Student: The target is lumazine-binding protein from Alphaproteobacteria: MALDISHAPAGLTQAVTRYFDALYFCDTDLLQRVFHPAASLFDADDGRIFADPISCYHDTILRRSPPAALNAPREDEILFVDLLSDAAATVKVRVRIHNNRFSDHLMFAHDGSEWRIVAKLWHLDEVAADA

The starting antibody Fv is: VH: QITLKESGPTLVKPTQTLTLTCTVSGFDLKIRDLNWIRQPPGKALEWLGVIITEKLAYYNAAFMSRLTITKDNSKNQVVLTMNNMDPVDTATYYCARTGVRLDNGALDYWGQGTLVTVSS VL: DIQMTQSPSSLSASVGDRVTITCKASQDIYSAVAWYQQKPGKAPKLLIYDAKRLETGVPDRFSGSGYGTDFTFTISSLQPEDIATYFCQQALSYPLTFGQGTKLEIK

This is the structural model for those sequences.
Amino acid sequence: MALDISHAPAGLTQAVTRYFDALYFCDTDLLQRVFHPAASLFDADDGRIFADPISCYHDTILRRSPPAALNAPREDEILFVDLLSDAAATVKVRVRIHNNRFSDHLMFAHDGSEWRIVAKLWHLDEVAADA
Amino acid sequence: QITLKESGPTLVKPTQTLTLTCTVSGFDLKIRDLNWIRQPPGKALEWLGVIITEKLAYYNAAFMSRLTITKDNSKNQVVLTMNNMDPVDTATYYCARTGVRLDNGALDYWGQGTLVTVSS
Amino acid sequence: DIQMTQSPSSLSASVGDRVTITCKASQDIYSAVAWYQQKPGKAPKLLIYDAKRLETGVPDRFSGSGYGTDFTFTISSLQPEDIATYFCQQALSYPLTFGQGTKLEIK
Repeated sequence: MALDISHAPAGLTQAVTRYFDALYFCDTDLLQRVFHPAASLFDADDGRIFADPISCYHDTILRRSPPAALNAPREDEILFVDLLSDAAATVKVRVRIHNNRFSDHLMFAHDGSEWRIVAKLWHLDEVAADA
Repeated sequence: QITLKESGPTLVKPTQTLTLTCTVSGFDLKIRDLNWIRQPPGKALEWLGVIITEKLAYYNAAFMSRLTITKDNSKNQVVLTMNNMDPVDTATYYCARTGVRLDNGALDYWGQGTLVTVSS
Repeated sequence: DIQMTQSPSSLSASVGDRVTITCKASQDIYSAVAWYQQKPGKAPKLLIYDAKRLETGVPDRFSGSGYGTDFTFTISSLQPEDIATYFCQQALSYPLTFGQGTKLEIK
């Protein structure tokens, strides 16, 4: 069953697109626009919870070989949008970075001008085996 | 608890094929990359290669003509095969897991290592 | 291939001393460096990744810094159990490459 995102604010879906583009092109300017500077990224692995400030992710994106430069497959998908209000939402997405397929829960807040990610919880779902 | 353990036949003769198995537990091998690294006695560590998926591996160019790494996700095993062994290949061989965090190639868990002796 | 040049190759220090080991990359690797401790007869143990991030369970007397090509590993107050060989590793691209190691002894 495909998720109906027709009720999502247009600004929210635009912010998610910037997030996808930031990752595909390794565009740190887009990354800084879509993430709040106090944002943190979280994952649970090996029985532990890891927390990384956005500045660590900025450095990761800066050094990464962009998927776009290698013409890597692009598999961006919005799976779920849950609005708490006209200024707060959680968005679940799938994204492919090279051979890694991730699921992200992106927590967004609106500052009066733009939607920004204030927290990301991510999980590596699988590693693609295609050529 | 995360563990990696290298198998050991520890003695091979020159020209023979080395086969080492790394058995893992405590994590999902389907989504983690495993590396083979060796350390000749008294020398620096030397990366041999990495297996990413059952179909995708990268090898150190110095060894790629005689090296194969395979991954069997259902058995939680990664296998190193190195043909035409020579006494200079005598070393401790390690398997080690790549950390996924921050997209770096740091090796967060290592097996205990297995000594491979190539006797003439 | 990216070469990692580590110095010094050996070091002798007293308990409580501040110990510094350096590593130079032959090209820009940003923050993609890891530091390992290897005790005799044992597998290497990851201490630091991404230049400055402490691996879980590693004492905070260990630290790392640097960006680009020049990296520093520091033990702020040397303890008897820190006797080991320490080495850096570039974590940017294949083939992964290691420094030759620094043998640390207590005098």

Tutor: All structures and binding effects here are computed predictions, not measurements.

Student: Numbering each chain sequentially, with H: and L: for heavy and light and no prefix for the target, what does H:L56->E do?

Tutor: It ranks far better and becomes the baseline. The CDR-H2 leucine only grazes N99, and glutamate has no stable contact. Elsewhere, H:L102 gains packing on Y57, while D46 trades its H:R97 salt bridge for hydrogen bonds with H:I2 and H:Y109 and escapes the like charge of H:D108. The benefit may be indirect.

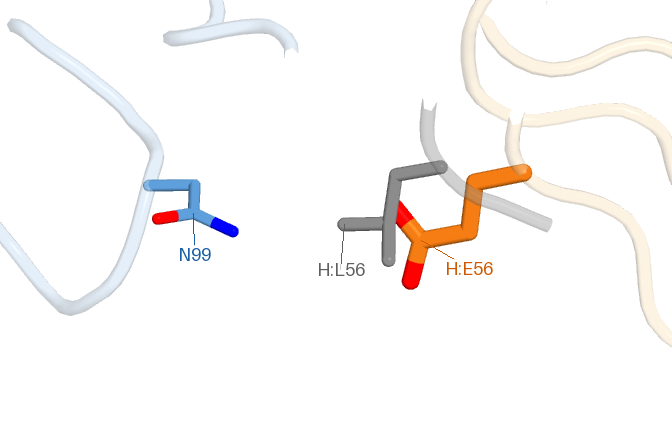
H:L56->E near N99, with the old side chain gray, the new orange and the target blue. The close-ups each come from a single predicted structure, whose polar contacts are dashed; the description keeps to bonds found in a majority of the models.

Student: What about L:Y49->F, in the framework?

Tutor: Predicted binding is sharply reduced. Tyrosine hydrogen-bonds to D52, whereas phenylalanine lacks the hydroxyl and yields no reliable pose, suggesting that this bond matters.

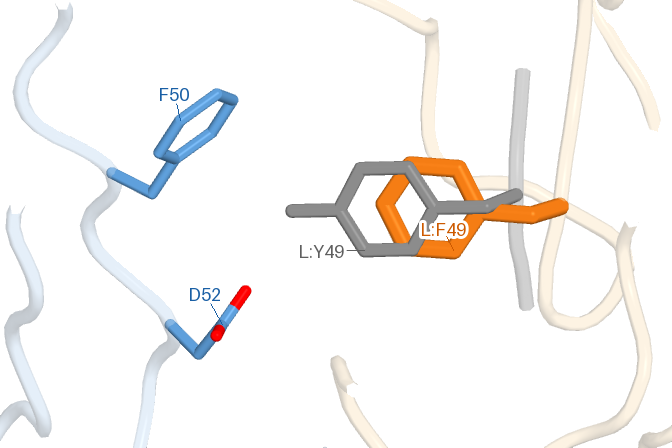
L:Y49->F beside F50 and D52.

Student: And L:Y30->R in CDR-L1?

Tutor: It ranks far worse. The tyrosine rests against R63, and with arginine the model cannot place the binder confidently. Two neighboring positive charges may repel.

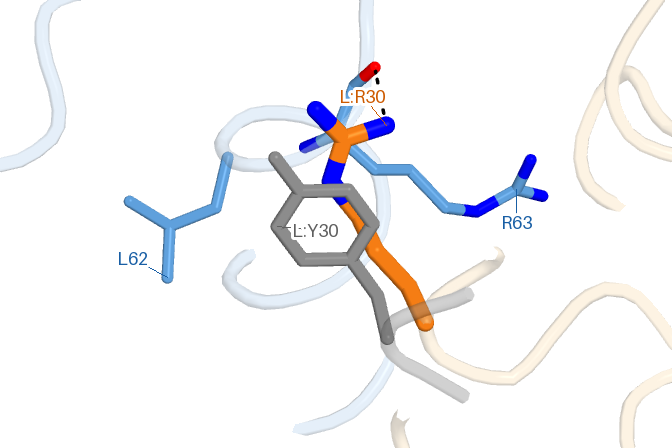
L:Y30->R beside L62 and R63.

Student: How does L:K52->S fare?

Tutor: It is predicted to be neutral, so the baseline stays. This CDR-L2 lysine only brushes C56, so little seems lost when serine makes no lasting contact.

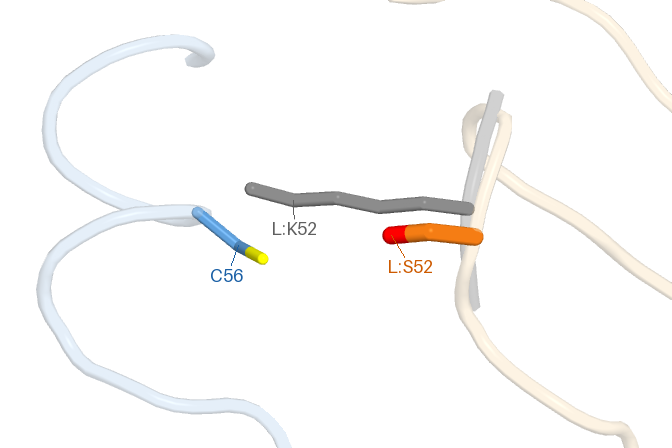
L:K52->S near C56.

Student: What happens with H:D103->E + L:S31->Y?

Tutor: The pair is predicted to be strongly deleterious. In the baseline, H:D103 in CDR-H3 lies against T60 and pairs with R64, while L:S31 in CDR-L1 hydrogen-bonds to R63. No dependable pose emerges. Tyrosine may crowd R63, but this round cannot separate the mutations.

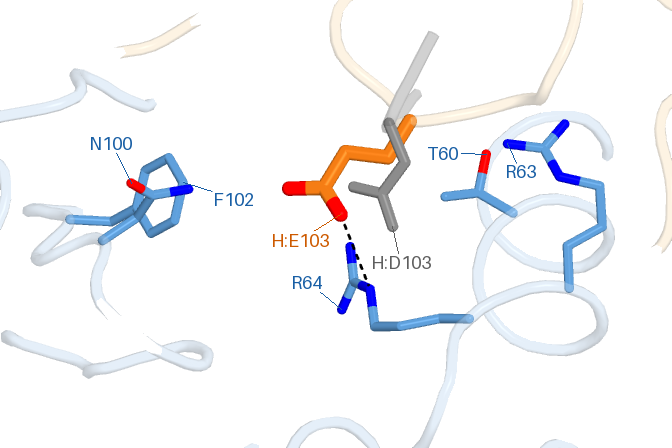
H:D103->E with T60, R63 and R64.

Student: And L:R53->Q + L:L92->N?

Tutor: Binding is much less likely, by the model, and the pose is uncertain. L:R53 in CDR-L2 forms a salt bridge with D52, bonds to the A51 backbone and lies against P53 and C56. L:L92 in CDR-L3 merely skims R63. Losing the arginine is the likelier cause, though neither mutation is isolated.

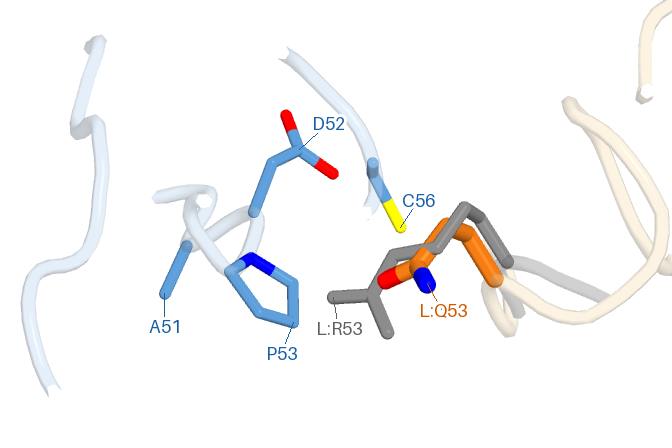
L:R53->Q with A51, D52, P53 and C56.

Student: What of H:I31->M + H:N104->Q?

Tutor: That ranks worse. In CDR-H1, methionine keeps isoleucine's contacts with L124 and E126 but exchanges V127 for D125. Either residue at H:104 hardly reaches R63. Elsewhere, H:V100 loses W122, H:R97 switches from D45 to D46, and D46 loses its H:I2 hydrogen bond and again sits near H:D108. These shifts may explain the decline.

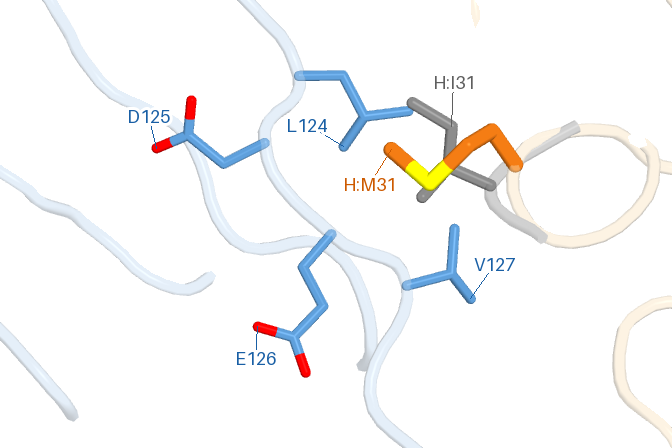
H:I31->M with L124, D125, E126 and V127.

Student: How about L:K52->R + L:E55->D, both in CDR-L2?

Tutor: Predicted binding is improved, and both enter the baseline. Arginine lightly touches S55 as well as C56, and the shorter aspartate retains the salt bridge to R48. Both charges are preserved, and such similar contacts do not clearly explain the gain.

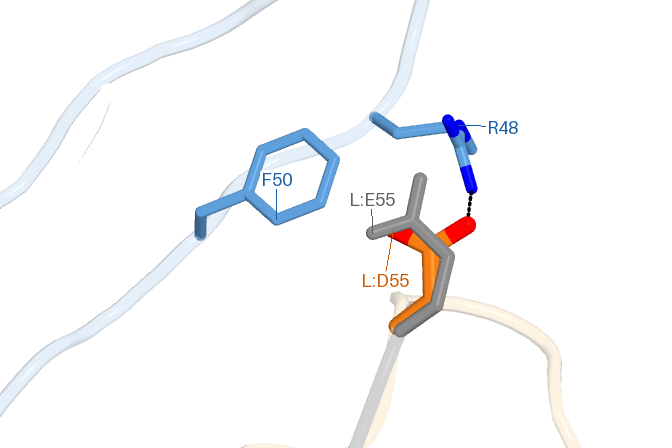
L:E55->D beside R48 and F50.

Student: What does H:D103->E do alone?

Tutor: Predicted binding is essentially unchanged, so it is not kept. Glutamate preserves the T60 packing and R64 salt bridge, adding a backbone hydrogen bond to R63. Either acid seems to fit, which points to L:S31->Y as the earlier problem.

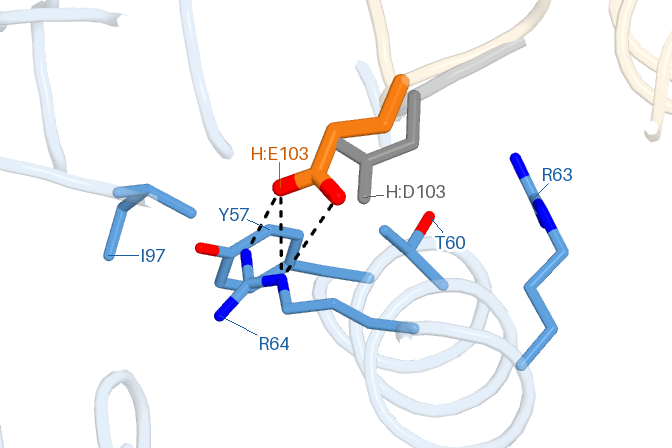
H:D103->E with Y57, T60, R63, R64 and I97.

Student: And H:D33->Y + L:S31->T?

Tutor: They rank far worse. H:D33 in CDR-H1 has no persistent contact, whereas tyrosine bonds to N100 and leans on V127. Contacts with N99 also appear, but H:I31 loses L124 and V127, and L:T31 lacks serine's hydrogen bond to R63. The new contacts may come at the expense of more useful ones.

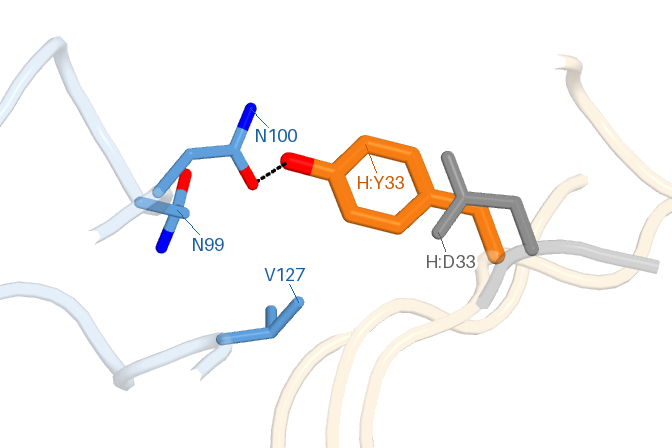
H:D33->Y with N99, N100 and V127.

Student: What comes of H:R32->H + H:R97->H + H:L102->D + H:D103->Q?

Tutor: Predicted binding falls steeply, with no trustworthy pose. Both arginines pair with D45 in the baseline, H:L102 nestles against D52, C56 and Y57, and H:D103 pairs with R64. Mostly neutral histidines and an uncharged glutamine would forfeit those salt bridges, while aspartate would put negative charge beside D52. Any of these could contribute.

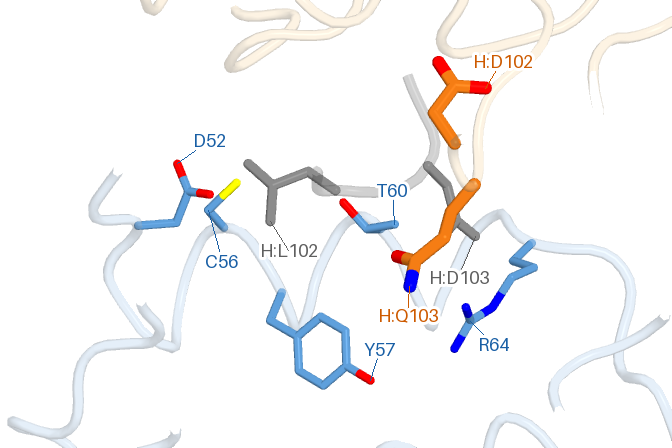
H:L102->D + H:D103->Q with D52, C56, Y57, T60 and R64.

Student: And H:G99->S + H:D103->E + L:S31->T + L:A91->G?

Tutor: This set is predicted to be beneficial and becomes the baseline. H:E103 again adds its backbone bond to R63, and this time L:T31 keeps the R63 hydrogen bond while also meeting D59. H:99 and L:91 make no steady target contact before or after, but may reshape their CDR3 loops. H:V100 gains F102 and L124, and H:R101 gains D52. No single mutation can be credited.

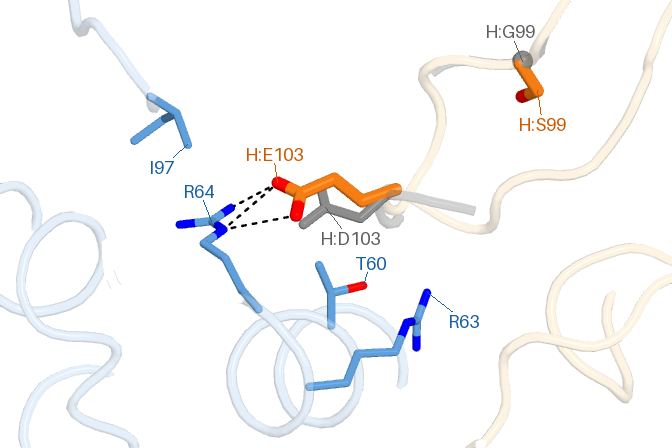
H:G99->S + H:D103->E with T60, R63, R64 and I97.

Student: What about H:R101->V + L:D50->W + L:R53->N + L:T56->W?

Tutor: The model finds binding far less likely and settles on no pose. The first three mutations remove the charges that pair with D43, R63 and D52, respectively. L:T56 fits against R48 and F50 and bonds to the I49 backbone, where tryptophan may be too bulky.

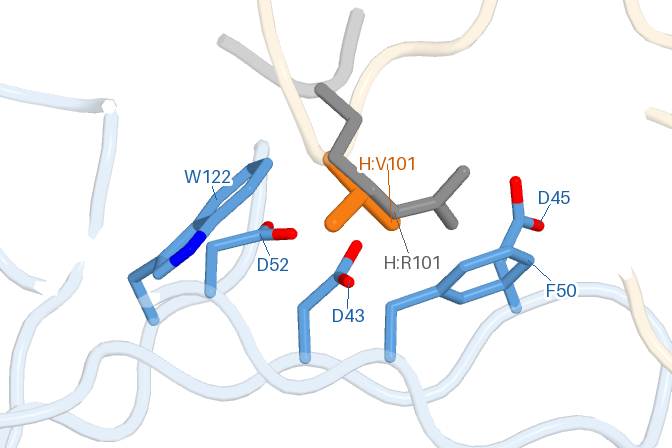
H:R101->V with D43, D45, F50, D52 and W122.

Student: And H:R101->I by itself?

Tutor: It ranks far worse. This CDR-H3 arginine pairs with D43 and lies along F50, D52 and W122, whereas isoleucine meets only L124. H:V100 and L:Y49 lose packing too. The site appears to need arginine's reach and charge.

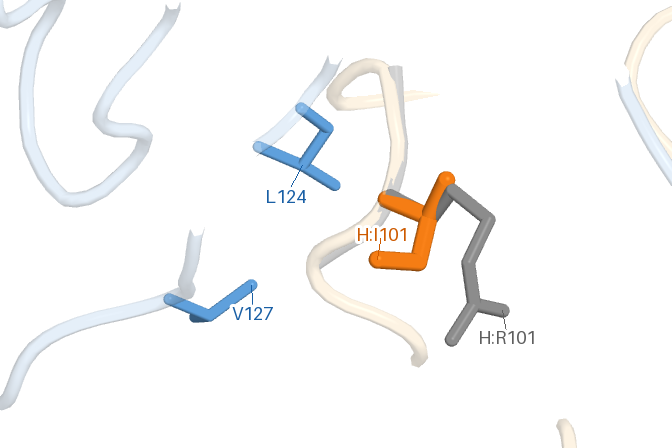
H:R101->I with L124 and V127, the old binder overlaid on the new pose.

Student: How does H:N104->Q + H:Y109->N + L:Y30->W + L:D50->L fare?

Tutor: It is predicted to be highly deleterious, with no convincing pose. H:N104 scarcely meets R63, but H:Y109 hydrogen-bonds to D46 and R48, L:Y30 rests on L62 and R63, and L:D50 pairs with R63. Losing those polar partners plausibly hurts, though the effects cannot be separated.

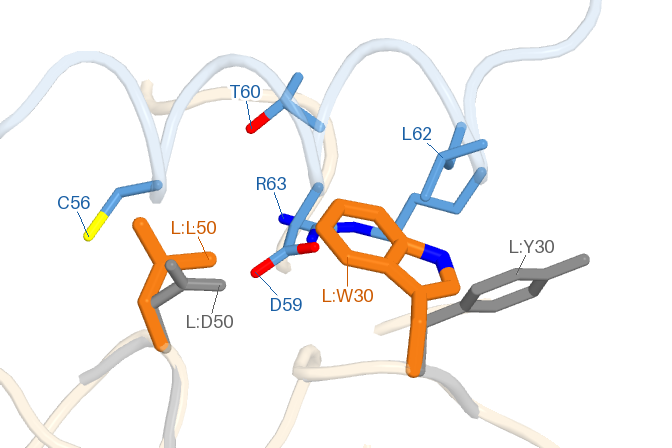
L:Y30->W + L:D50->L with D59, T60, L62 and R63, the variant overlaid on the baseline pose.

Student: Which design is best overall?

Tutor: The baseline from round twelve, which ranks far better than the start. It carries H:L56->E + H:G99->S + H:D103->E + L:S31->T + L:K52->R + L:E55->D + L:A91->G.

Its sequence is: VH: QITLKESGPTLVKPTQTLTLTCTVSGFDLKIRDLNWIRQPPGKALEWLGVIITEKEAYYNAAFMSRLTITKDNSKNQVVLTMNNMDPVDTATYYCARTSVRLENGALDYWGQGTLVTVSS VL: DIQMTQSPSSLSASVGDRVTITCKASQDIYTAVAWYQQKPGKAPKLLIYDARRLDTGVPDRFSGSGYGTDFTFTISSLQPEDIATYFCQQGLSYPLTFGQGTKLEIK

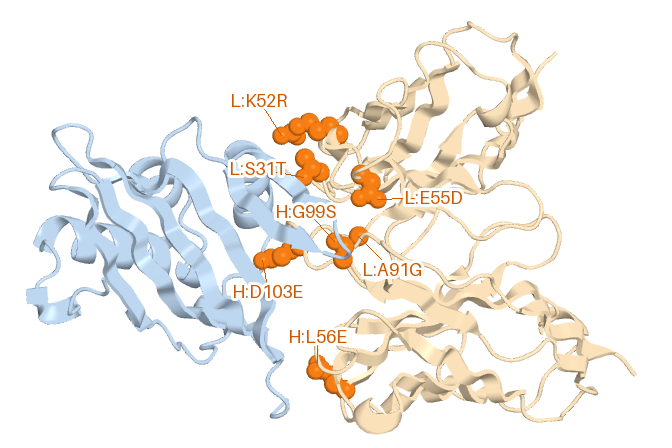
The final complex, with the target pale blue, the binder pale orange and mutated side chains as orange spheres.

Student: So what does this target want from a binder?

Tutor: The predictions favor matched charges: arginines at H:101, H:97, L:53 and L:52 facing D43, D45, D52 and D59, and acids at L:50, L:55 and H:103 facing R63, R48 and R64. They also favor nonpolar packing from H:I31, H:V100 and H:L102, tyrosines at L:30, L:49 and H:109, and a small hydroxyl side chain at L:31.

Single mutations give the clearest support to H:R101, L:Y49, L:Y30 and glutamate over leucine at H:56; the rest leans largely on contacts and combined changes. The predictions argue against stripping paired charges, putting positive charge or extra bulk beside R63, and trading established packing for new contacts.